# Side-chain swaps in an antibody against VapC

The target was ribonuclease VapC from Methanomicrobia.

Target sequence: MPVFDTSFIVDLLRGKPEAHQKLAEMEAEGVSFSTTEINVLELYRGAYLSRKTHQNLEEIKKLLECFQVWELEESVYEVFASLSASLLSKGRAIGAFDELIAAIVLCYDEKIVTRDNHFKEVPELEVIGY

Starting antibody Fv, numbered sequentially along each chain: VH: QVQLQESGPGLVKPSETLSLTCTVSGFSVTEYQVHWVRQAPGKGLEWLGVIFLGIVLGYNTPFTSRLTISVDTSKNQFSLKLSSVTAADTAVYYCARSDERYFAHWGQGTLVTVSS VL: EIVLTQSPDFQSVTPKEKVTITCRASQSIYSNLHWYQQKPDQSPKLLIKHASTLESGIPSRFSGSGSGTDFTLTINSLEAEDAATYYCQQLRGGYVTFGQGTKLEIK

The two are predicted to dock like this:
């Protein structure tokens, strides 16, 4: 189950042609949709930053009813800490939220769908661009 | 008031494409998750798929190669196309709206018979 | 995929009896389990939402309980009009499943 990063979900909601084309390709292959709890937090924060907070939050809640949401389990703690510390020591930190997302995706042995090239800094993470 | 109504041909030949439309009123078709569900004669309910905001958010796994769900916002409608039908696709087809993960609003259902 | 297994498949019942139908989920769905009644040639009708909340207009003889994986629909004093097929349903992860159904008939 590929993990949809916040950027991909937002691009789908905005009607971006390249995002919709990637989605159609994945649907033709019979792929189910997932995201992480961290992405949910980012989507919620995005709604609270918008002019239509209530409407956008309700749309996000309805959308997420149809996603598998991967939780931040204890198994993620050391994966995240090791990854984040390694990236920081190399001057290649990608931000705590993106590092948490990456750690969750790695722990579930999944792929991430994103337009954010920063995820390519994460070793062994499979990144699907669009 | 919230209403959903299925329409389409009641008879489809084997190997052809089954095509149905659901017309909704009392809400915008993009405002809620809208689903197709079917029921073969004497059998249980079988979910087919869901669309929300013009995005298909799920298809039932056995149907992923044959099923297309789409929306026409200008007509306040969403549609089902099921290709390569057989007698096993004979069923009553329902459209329904979910809200908080449950279905309070259903169409009346339309029987589609697949027969040569 | 979350499988919902109902029990029993069929039950012949006498009016005024208490009837219990169970639904078991293959993994936890918290309280996201809903119950429907379907009479012949009719659309399903929502009875109970979120495991235990009675839908508006449904008689109080219907009740639901449970959470996690084990859920129960109870009809406390069966009426003749309650002869129907009953389904449980869940929606999670973009996938909807129904139980296989429980048919109640009047003796």
């Amino acid at each position: 189950m590929p993990v949809f990063d916040t950027s991909f979900i937002v691009d789908l909601l905005r009607g971006k042609p390249e995002a919709h084309q990637k989605l159609a390709e994945m649907e033709a292959e019979g792929v189910s949709f997932s995201t992480t709890e961290i992405n949910v937090l980012e989507l919620y924060r995005g709604a609270y930053l918008s002019r239509k907070t209530h409407q956008n939050l309700e749309e996000i809640k309805k959308l997420l009813e149809c996603f598998q949401v991967w939780e931040l389990e204890e198994s993620v703690y050391e994966v995240f800490a090791s990854l984040s510390a390694s990236l920081l020591s190399k001057g290649r930190a990608i931000g705590a939220f993106d590092e948490l997302i990456a750690a969750i995706v790695l722990c579930y042995d999944e792929k991430i769908v994103t337009r954010d090239n920063h995820f390519k800094e994460v070793p062994e993470l499979e990144v699907i661009g669009y | 008031q919230v209403q959903l109504q299925e329409s389409g041909p009641g008879l489809v030949k084997p190997s052809e494409t089954l095509s149905l439309t659901c017309t909704v009123s009392g809400f915008s078709v993009t405002e809620y998750q809208v689903h197709w569900v079917r029921q073969a004669p004497g059998k249980g309910l079988e979910w087919l798929g869901v669309i929300f905001l013009g995005i298909v958010l799920g298809y039932n796994t056995p149907f992923t190669s044959r099923l297309t769900i789409s929306v026409d916002t200008s007509k306040n409608q969403f549609s089902l196309k099921l290709s390569s039908v057989t007698a096993a696709d004979t069923a009553v087809y329902y459209c329904a709206r979910s809200d908080e993960r449950y279905f309070a609003h259903w169409g009346q259902g339309t029987l589609v018979t697949v027969s040569s | 995929e979350i499988v919902l297994t109902q029990s029993p498949d069929f039950q012949s019942v006498t009016p005024k009896e208490k009837v219990t139908i169970t639904c078991r989920a293959s993994q936890s769905i918290y309280s996201n389990l809903h119950w429907y009644q379907q009479k012949p040639d009719q659309s399903p009708k929502l009875l109970i939402k979120h495991a235990s909340t009675l839908e508006s207009g449904i008689p109080s003889r219907f009740s639901g309980s449970g959470s996690g994986t084990d859920f129960t629909l109870t009809i406390n004093s069966l009426e003749a009009e309650d002869a129907a097929t009953y389904y449980c349903q869940q929606l999670r992860g973009g996938y909807v499943t129904f139980g296989q159904g429980t048919k109640l008939e009047i003796k």

All structures and outcomes here came from a structural model, so they are plausible predictions that no experiment has checked.

## CDR-H1 and CDR-H3

Round 1 made the heavy-chain swap Q33E, which was predicted to bind far worse than the starting design. Gln33, in CDR-H1, had hydrogen-bonded to the target's Glu65 and the backbone of its Lys62, while resting against Cys66. With glutamate there, the model found no reliable pose. A carboxylate cannot donate hydrogen bonds as an amide does, and its charge probably repelled Glu65.

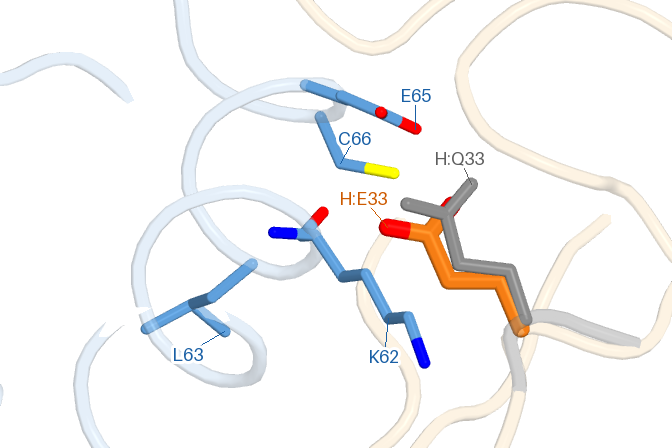
Heavy-chain Q33E laid onto the earlier pose, with the old side chain in gray, the new one in orange and target Lys62, Leu63, Glu65 and Cys66 in blue. In every panel, a dashed line is a polar contact in that particular model; the description keeps to bonds found in a majority of the models.

Heavy-chain E100S, in round 2, was also far less likely to bind, by the model. Glu100 in CDR-H3 had only grazed target Glu65, yet serine left the antibody's placement uncertain. That faint contact did not explain the result; perhaps glutamate supported the loop's shape.

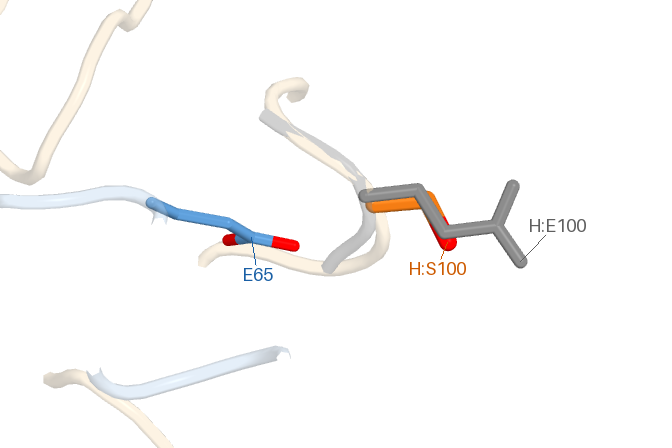
Heavy-chain E100S laid onto the earlier pose, beside target Glu65.

Round 3 tried heavy-chain A104D, which was superior by the score and became the incumbent, the design on which further swaps were made. Neither residue at this CDR-H3 position kept a steady contact with VapC. Elsewhere, heavy-chain Ile55 traded target His20 for Leu13, and heavy-chain Tyr32 lost its contact with target Lys62. The benefit was presumably indirect.

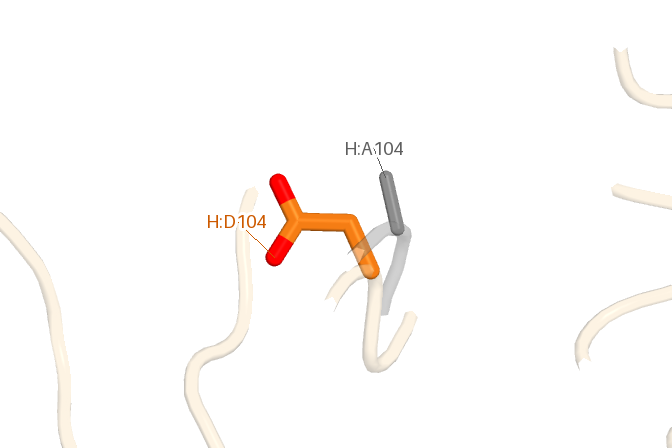
Heavy-chain A104D, with no target residue near enough to be drawn.

## The CDR-H2 loop

Heavy-chain L53Q, in round 4, was predicted to bind worse than the incumbent. Leu53 had lain against target Glu59, and glutamine hydrogen-bonded to that residue instead. Light-chain Leu91 also reached target Cys66, and light-chain Arg92 bonded to target Gln68. An exposed hydrogen bond competes with water, so the new one at Glu59 may have been worth less than leucine's packing.

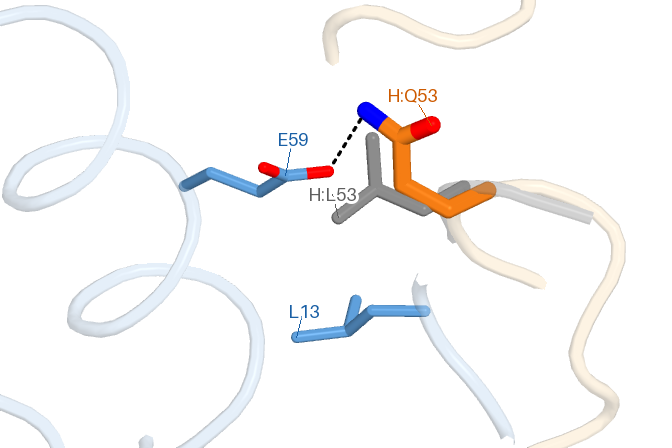
Heavy-chain L53Q with target Leu13 and Glu59.

In round 5, heavy-chain V56H came out far inferior by the score. Val56 had sat against target Glu27, and the histidine variant could not be placed with confidence. Although histidine can pair with a carboxylate, its ring may have been too bulky here.

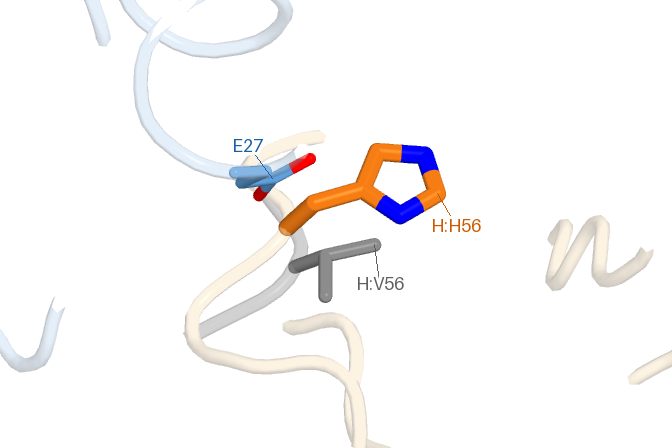
Heavy-chain V56H next to target Glu27.

Round 6 tried V56L at the same heavy-chain position, and the model rated it much less likely to bind. Valine's fit against target Glu27 again gave way to an uncertain pose, so keeping the residue hydrophobic was not enough. Both swaps suggested a need for valine's small size or its branching next to the backbone.

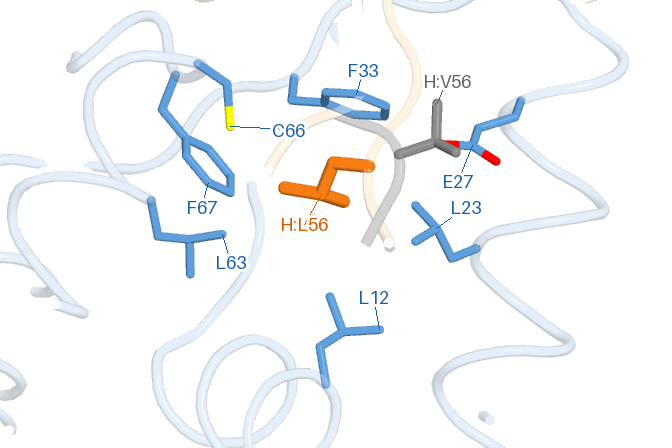
Heavy-chain V56L among target Leu12, Leu23, Glu27, Phe33, Leu63, Cys66 and Phe67.

With heavy-chain L57Y, in round 7, predicted binding was far worse. Leu57 had nestled into a hydrophobic patch formed by target Phe33, Leu63 and Cys66. Tyrosine yielded no dependable complex, plausibly because its long, rigid side chain did not fit a space suited to leucine.

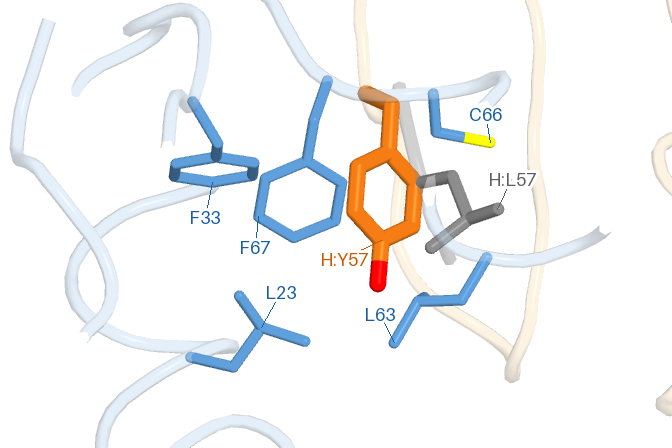
Heavy-chain L57Y with target Leu23, Phe33, Leu63, Cys66 and Phe67.

Round 8 brought heavy-chain I55Y, which was inferior to the incumbent by the score. Ile55 had touched target Leu12 and Leu13, whereas tyrosine hydrogen-bonded to His20 and lay along His20, Leu23, Ala24 and Glu27. Its neighbors' contacts shifted too. Heavy-chain Phe52 gained target Cys66, for example, but heavy-chain Leu53, Leu57 and Tyr59 lost target Glu59, Leu63 and Glu27, respectively. The ring seemed to win its own contacts at the expense of the loop's overall fit.

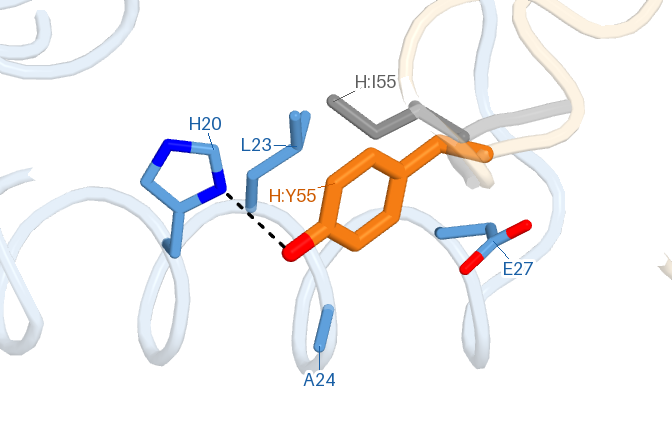
Heavy-chain I55Y, with the old binder laid onto the new pose, near target His20, Leu23, Ala24 and Glu27.

## The CDR-H3 arginine and the hydrophobic side chains of CDR-H2

Heavy-chain R101H, in round 9, was less likely to bind, by the model. Arg101 had leaned on target Glu65 and hydrogen-bonded to its backbone. Histidine kept only the packing, probably because it was too short to make the bond. Heavy-chain Gln33 also lost its bond to Glu65, and heavy-chain Ile55 and Leu57 lost target Leu13 and Phe33, though light-chain Arg92 gained a bond to target Gln68.

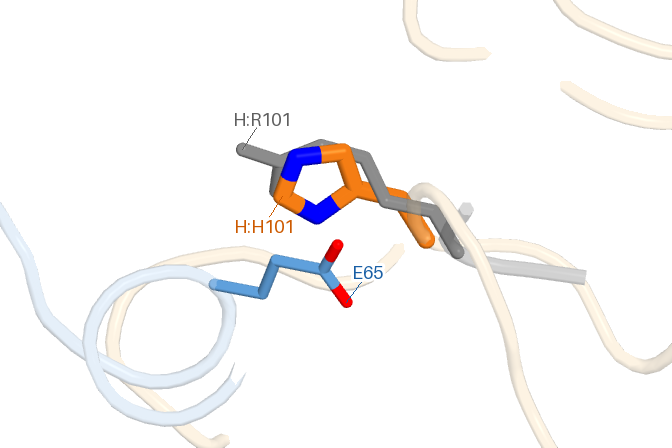
Heavy-chain R101H beside target Glu65.

Round 10 made heavy-chain F52L, and the variant was predicted to bind much worse. In the incumbent, Phe52 had covered Lys62 and Leu63 on a target helix. Leucine gave no trustworthy pose, which suggested that this surface needed the broad, flat face of the ring.

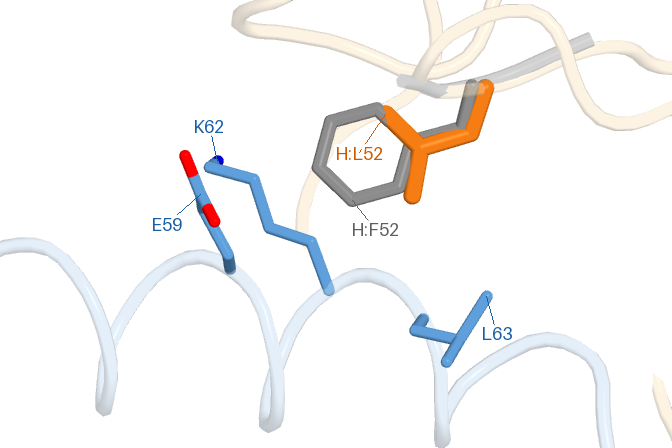
Heavy-chain F52L with target Glu59, Lys62 and Leu63.

By the score, heavy-chain I55N in round 11 was far inferior. Isoleucine's contacts with target Leu12 and Leu13 had been hydrophobic, and with asparagine the model could not settle on a complex. A small amide offers little nonpolar surface, which may be why it fared even worse than tyrosine had.

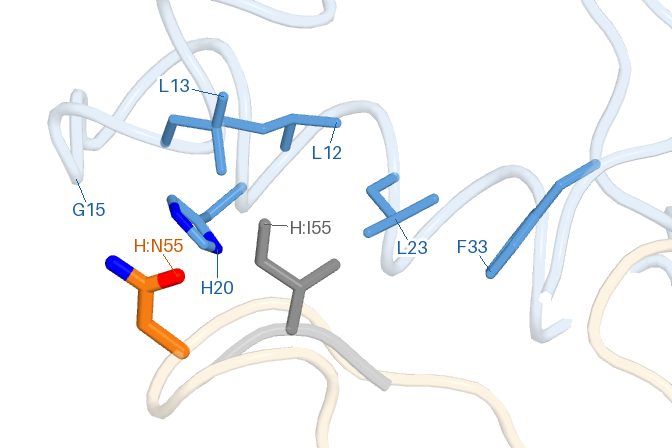
Heavy-chain I55N among target Leu12, Leu13, Gly15, His20, Leu23 and Phe33.

Round 12 tested heavy-chain L57I, which the model judged far less likely to bind. Leucine had fitted against target Phe33, Leu63 and Cys66, but its isomer had no reliable placement. Taken with the tyrosine result, this implied that the patch was sensitive to exact shape, down to where the side chain branched.

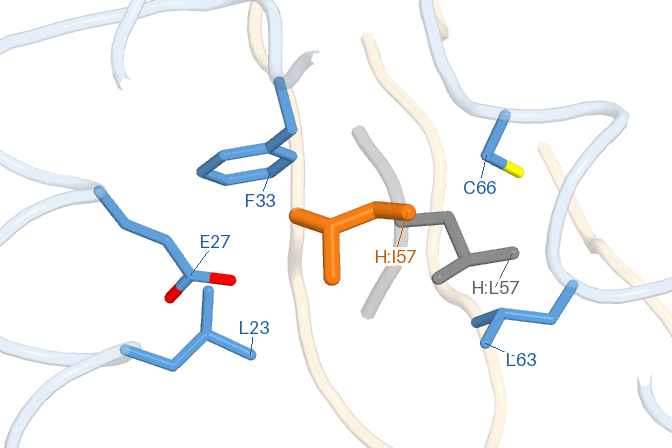
Heavy-chain L57I with target Leu23, Glu27, Phe33, Leu63 and Cys66.

## CDR-L3 and CDR-H3

Light-chain L91K, in round 13, was predicted to bind far worse. Leu91 in CDR-L3 had only brushed target Glu65 in the incumbent. Lysine could in principle have formed a salt bridge there, but no convincing pose emerged. Leucine may have mattered more for packing within the antibody than for touching VapC.

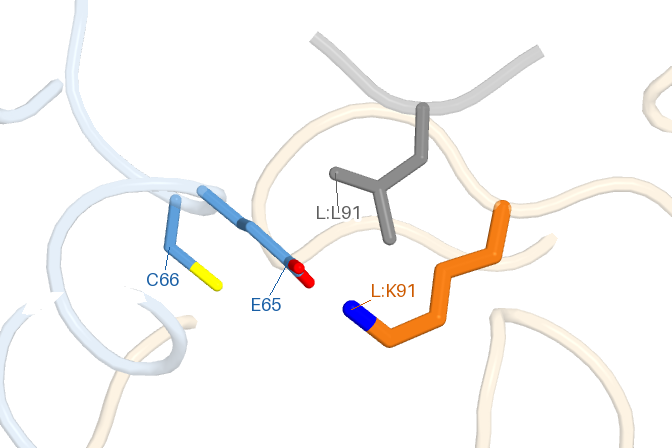
Light-chain L91K near target Glu65 and Cys66.

In round 14, heavy-chain R101S proved far inferior by the score. Arginine had supplied both packing and a hydrogen bond at target Glu65, and serine left the pose unresolved. It was probably too small for either role, consistent with the milder loss for histidine, which had retained one.

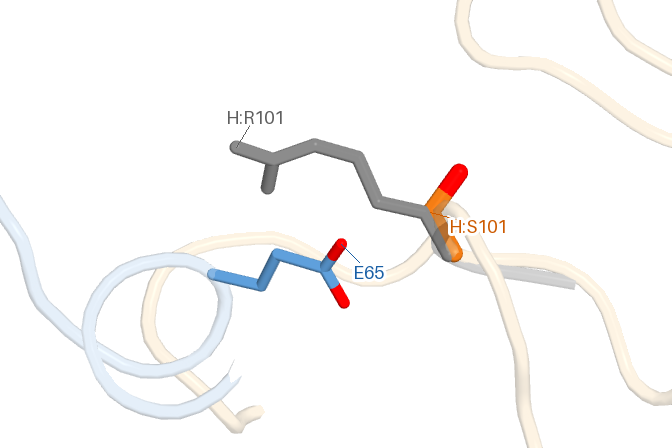
Heavy-chain R101S laid onto the earlier pose, beside target Glu65.

Round 15 tried light-chain Y95P, which was predicted to bind far better and joined heavy-chain A104D in the incumbent. Neither tyrosine nor proline steadily touched the target. Nearby, light-chain Arg92 gained a hydrogen bond to target Gln68, while heavy-chain Gln33 lost its packing against target Cys66. The Arg92 bond had also appeared in the unsuccessful rounds 4 and 9, so it was unlikely to be the whole explanation. Proline restricts the backbone and may have steadied CDR-L3, where the adjacent Gly94 made a backbone-to-backbone hydrogen bond with target Cys66.

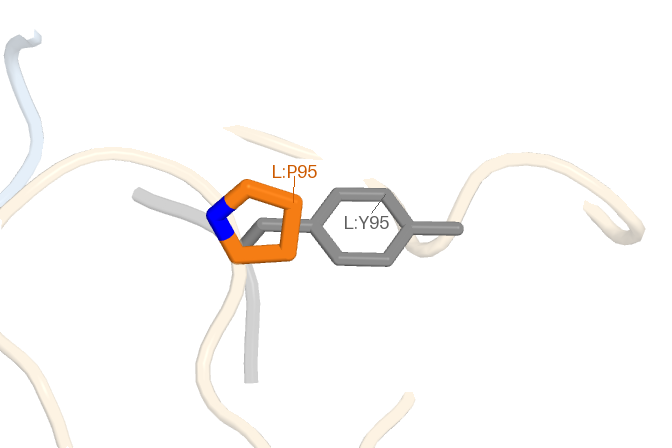
Light-chain Y95P, with no target residue close enough to be drawn.

Heavy-chain D99P, in round 16, was about as likely to bind as the new incumbent, by the model, and was not kept. Asp99 in CDR-H3 had skimmed target Lys62, and proline made similarly faint contact with Lys62 and Glu65. The aspartate's charge apparently contributed little, despite the nearby lysine.

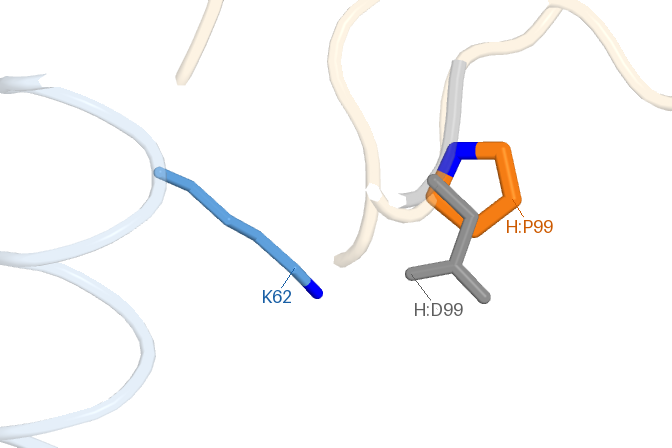
Heavy-chain D99P near target Lys62.

Round 17 made light-chain L91I, which was far inferior by the score. Leucine had lightly touched target Glu65, and isoleucine grazed both Glu65 and Cys66. However, the hydrogen bonds from heavy-chain Gln33 to target Glu65 and from light-chain Arg92 to target Gln68 disappeared. As with lysine, the result suggested that leucine's shape helped to position its neighbors.

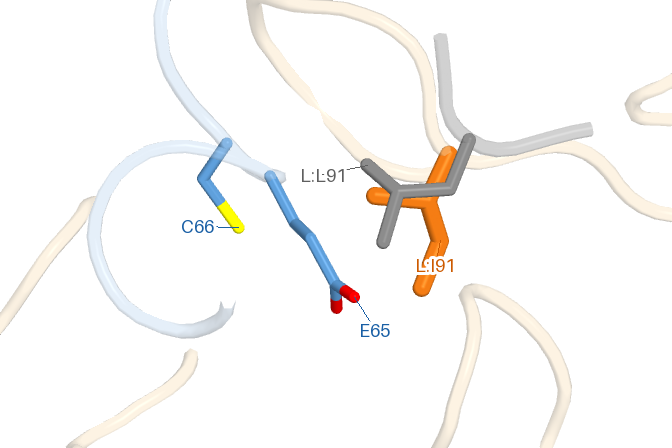
Light-chain L91I with target Glu65 and Cys66.

## The whole interface

The best design overall carried heavy-chain A104D and light-chain Y95P. It was predicted to bind far better than the start, and its interface was modelled with confidence.

Final sequence: VH: QVQLQESGPGLVKPSETLSLTCTVSGFSVTEYQVHWVRQAPGKGLEWLGVIFLGIVLGYNTPFTSRLTISVDTSKNQFSLKLSSVTAADTAVYYCARSDERYFDHWGQGTLVTVSS VL: EIVLTQSPDFQSVTPKEKVTITCRASQSIYSNLHWYQQKPDQSPKLLIKHASTLESGIPSRFSGSGSGTDFTLTINSLEAEDAATYYCQQLRGGPVTFGQGTKLEIK

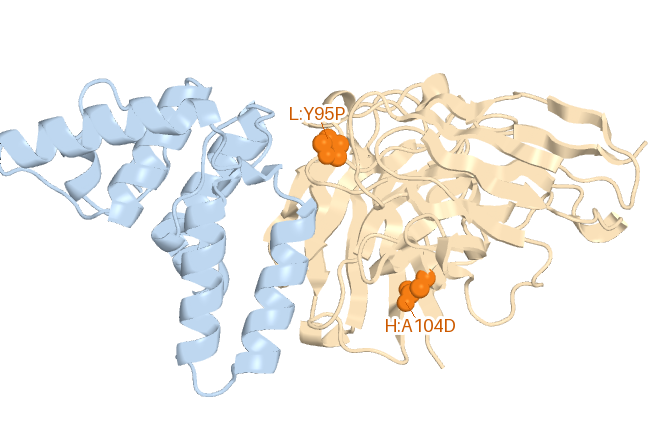
The final complex, with VapC in pale blue, the antibody in pale orange and the side chains from heavy-chain A104D and light-chain Y95P as orange spheres.

The predictions favored a closely fitted, hydrophobic CDR-H2. On the heavy chain, that meant an aromatic Phe52 over target Glu59, Lys62 and Leu63, with Leu53 also against Glu59. It also meant an aliphatic Ile55 at target Leu12 and Leu13, a compact Val56 at target Glu27, and Leu57 at target Leu63 and Cys66.

Around target Glu65, the model preferred hydrogen-bond donors with the proper reach: a neutral amide at heavy-chain Gln33 and a long side chain at heavy-chain Arg101. Light-chain Arg92 and Gly94 extended that network to target Gln68 and Cys66. Behind these contacts, it favored heavy-chain Glu100 and Asp104 and light-chain Leu91 and Pro95, although they touched the target little or not at all.

The predictions argued against a negative charge at heavy-chain position 33, a shorter residue at heavy-chain position 101, and bulkier or more polar replacements for the hydrophobic residues of CDR-H2. Even exchanges among valine, leucine and isoleucine were costly wherever they were tried. Both predicted gains came from leaving the contacting side chains in place and changing the loop residues near them.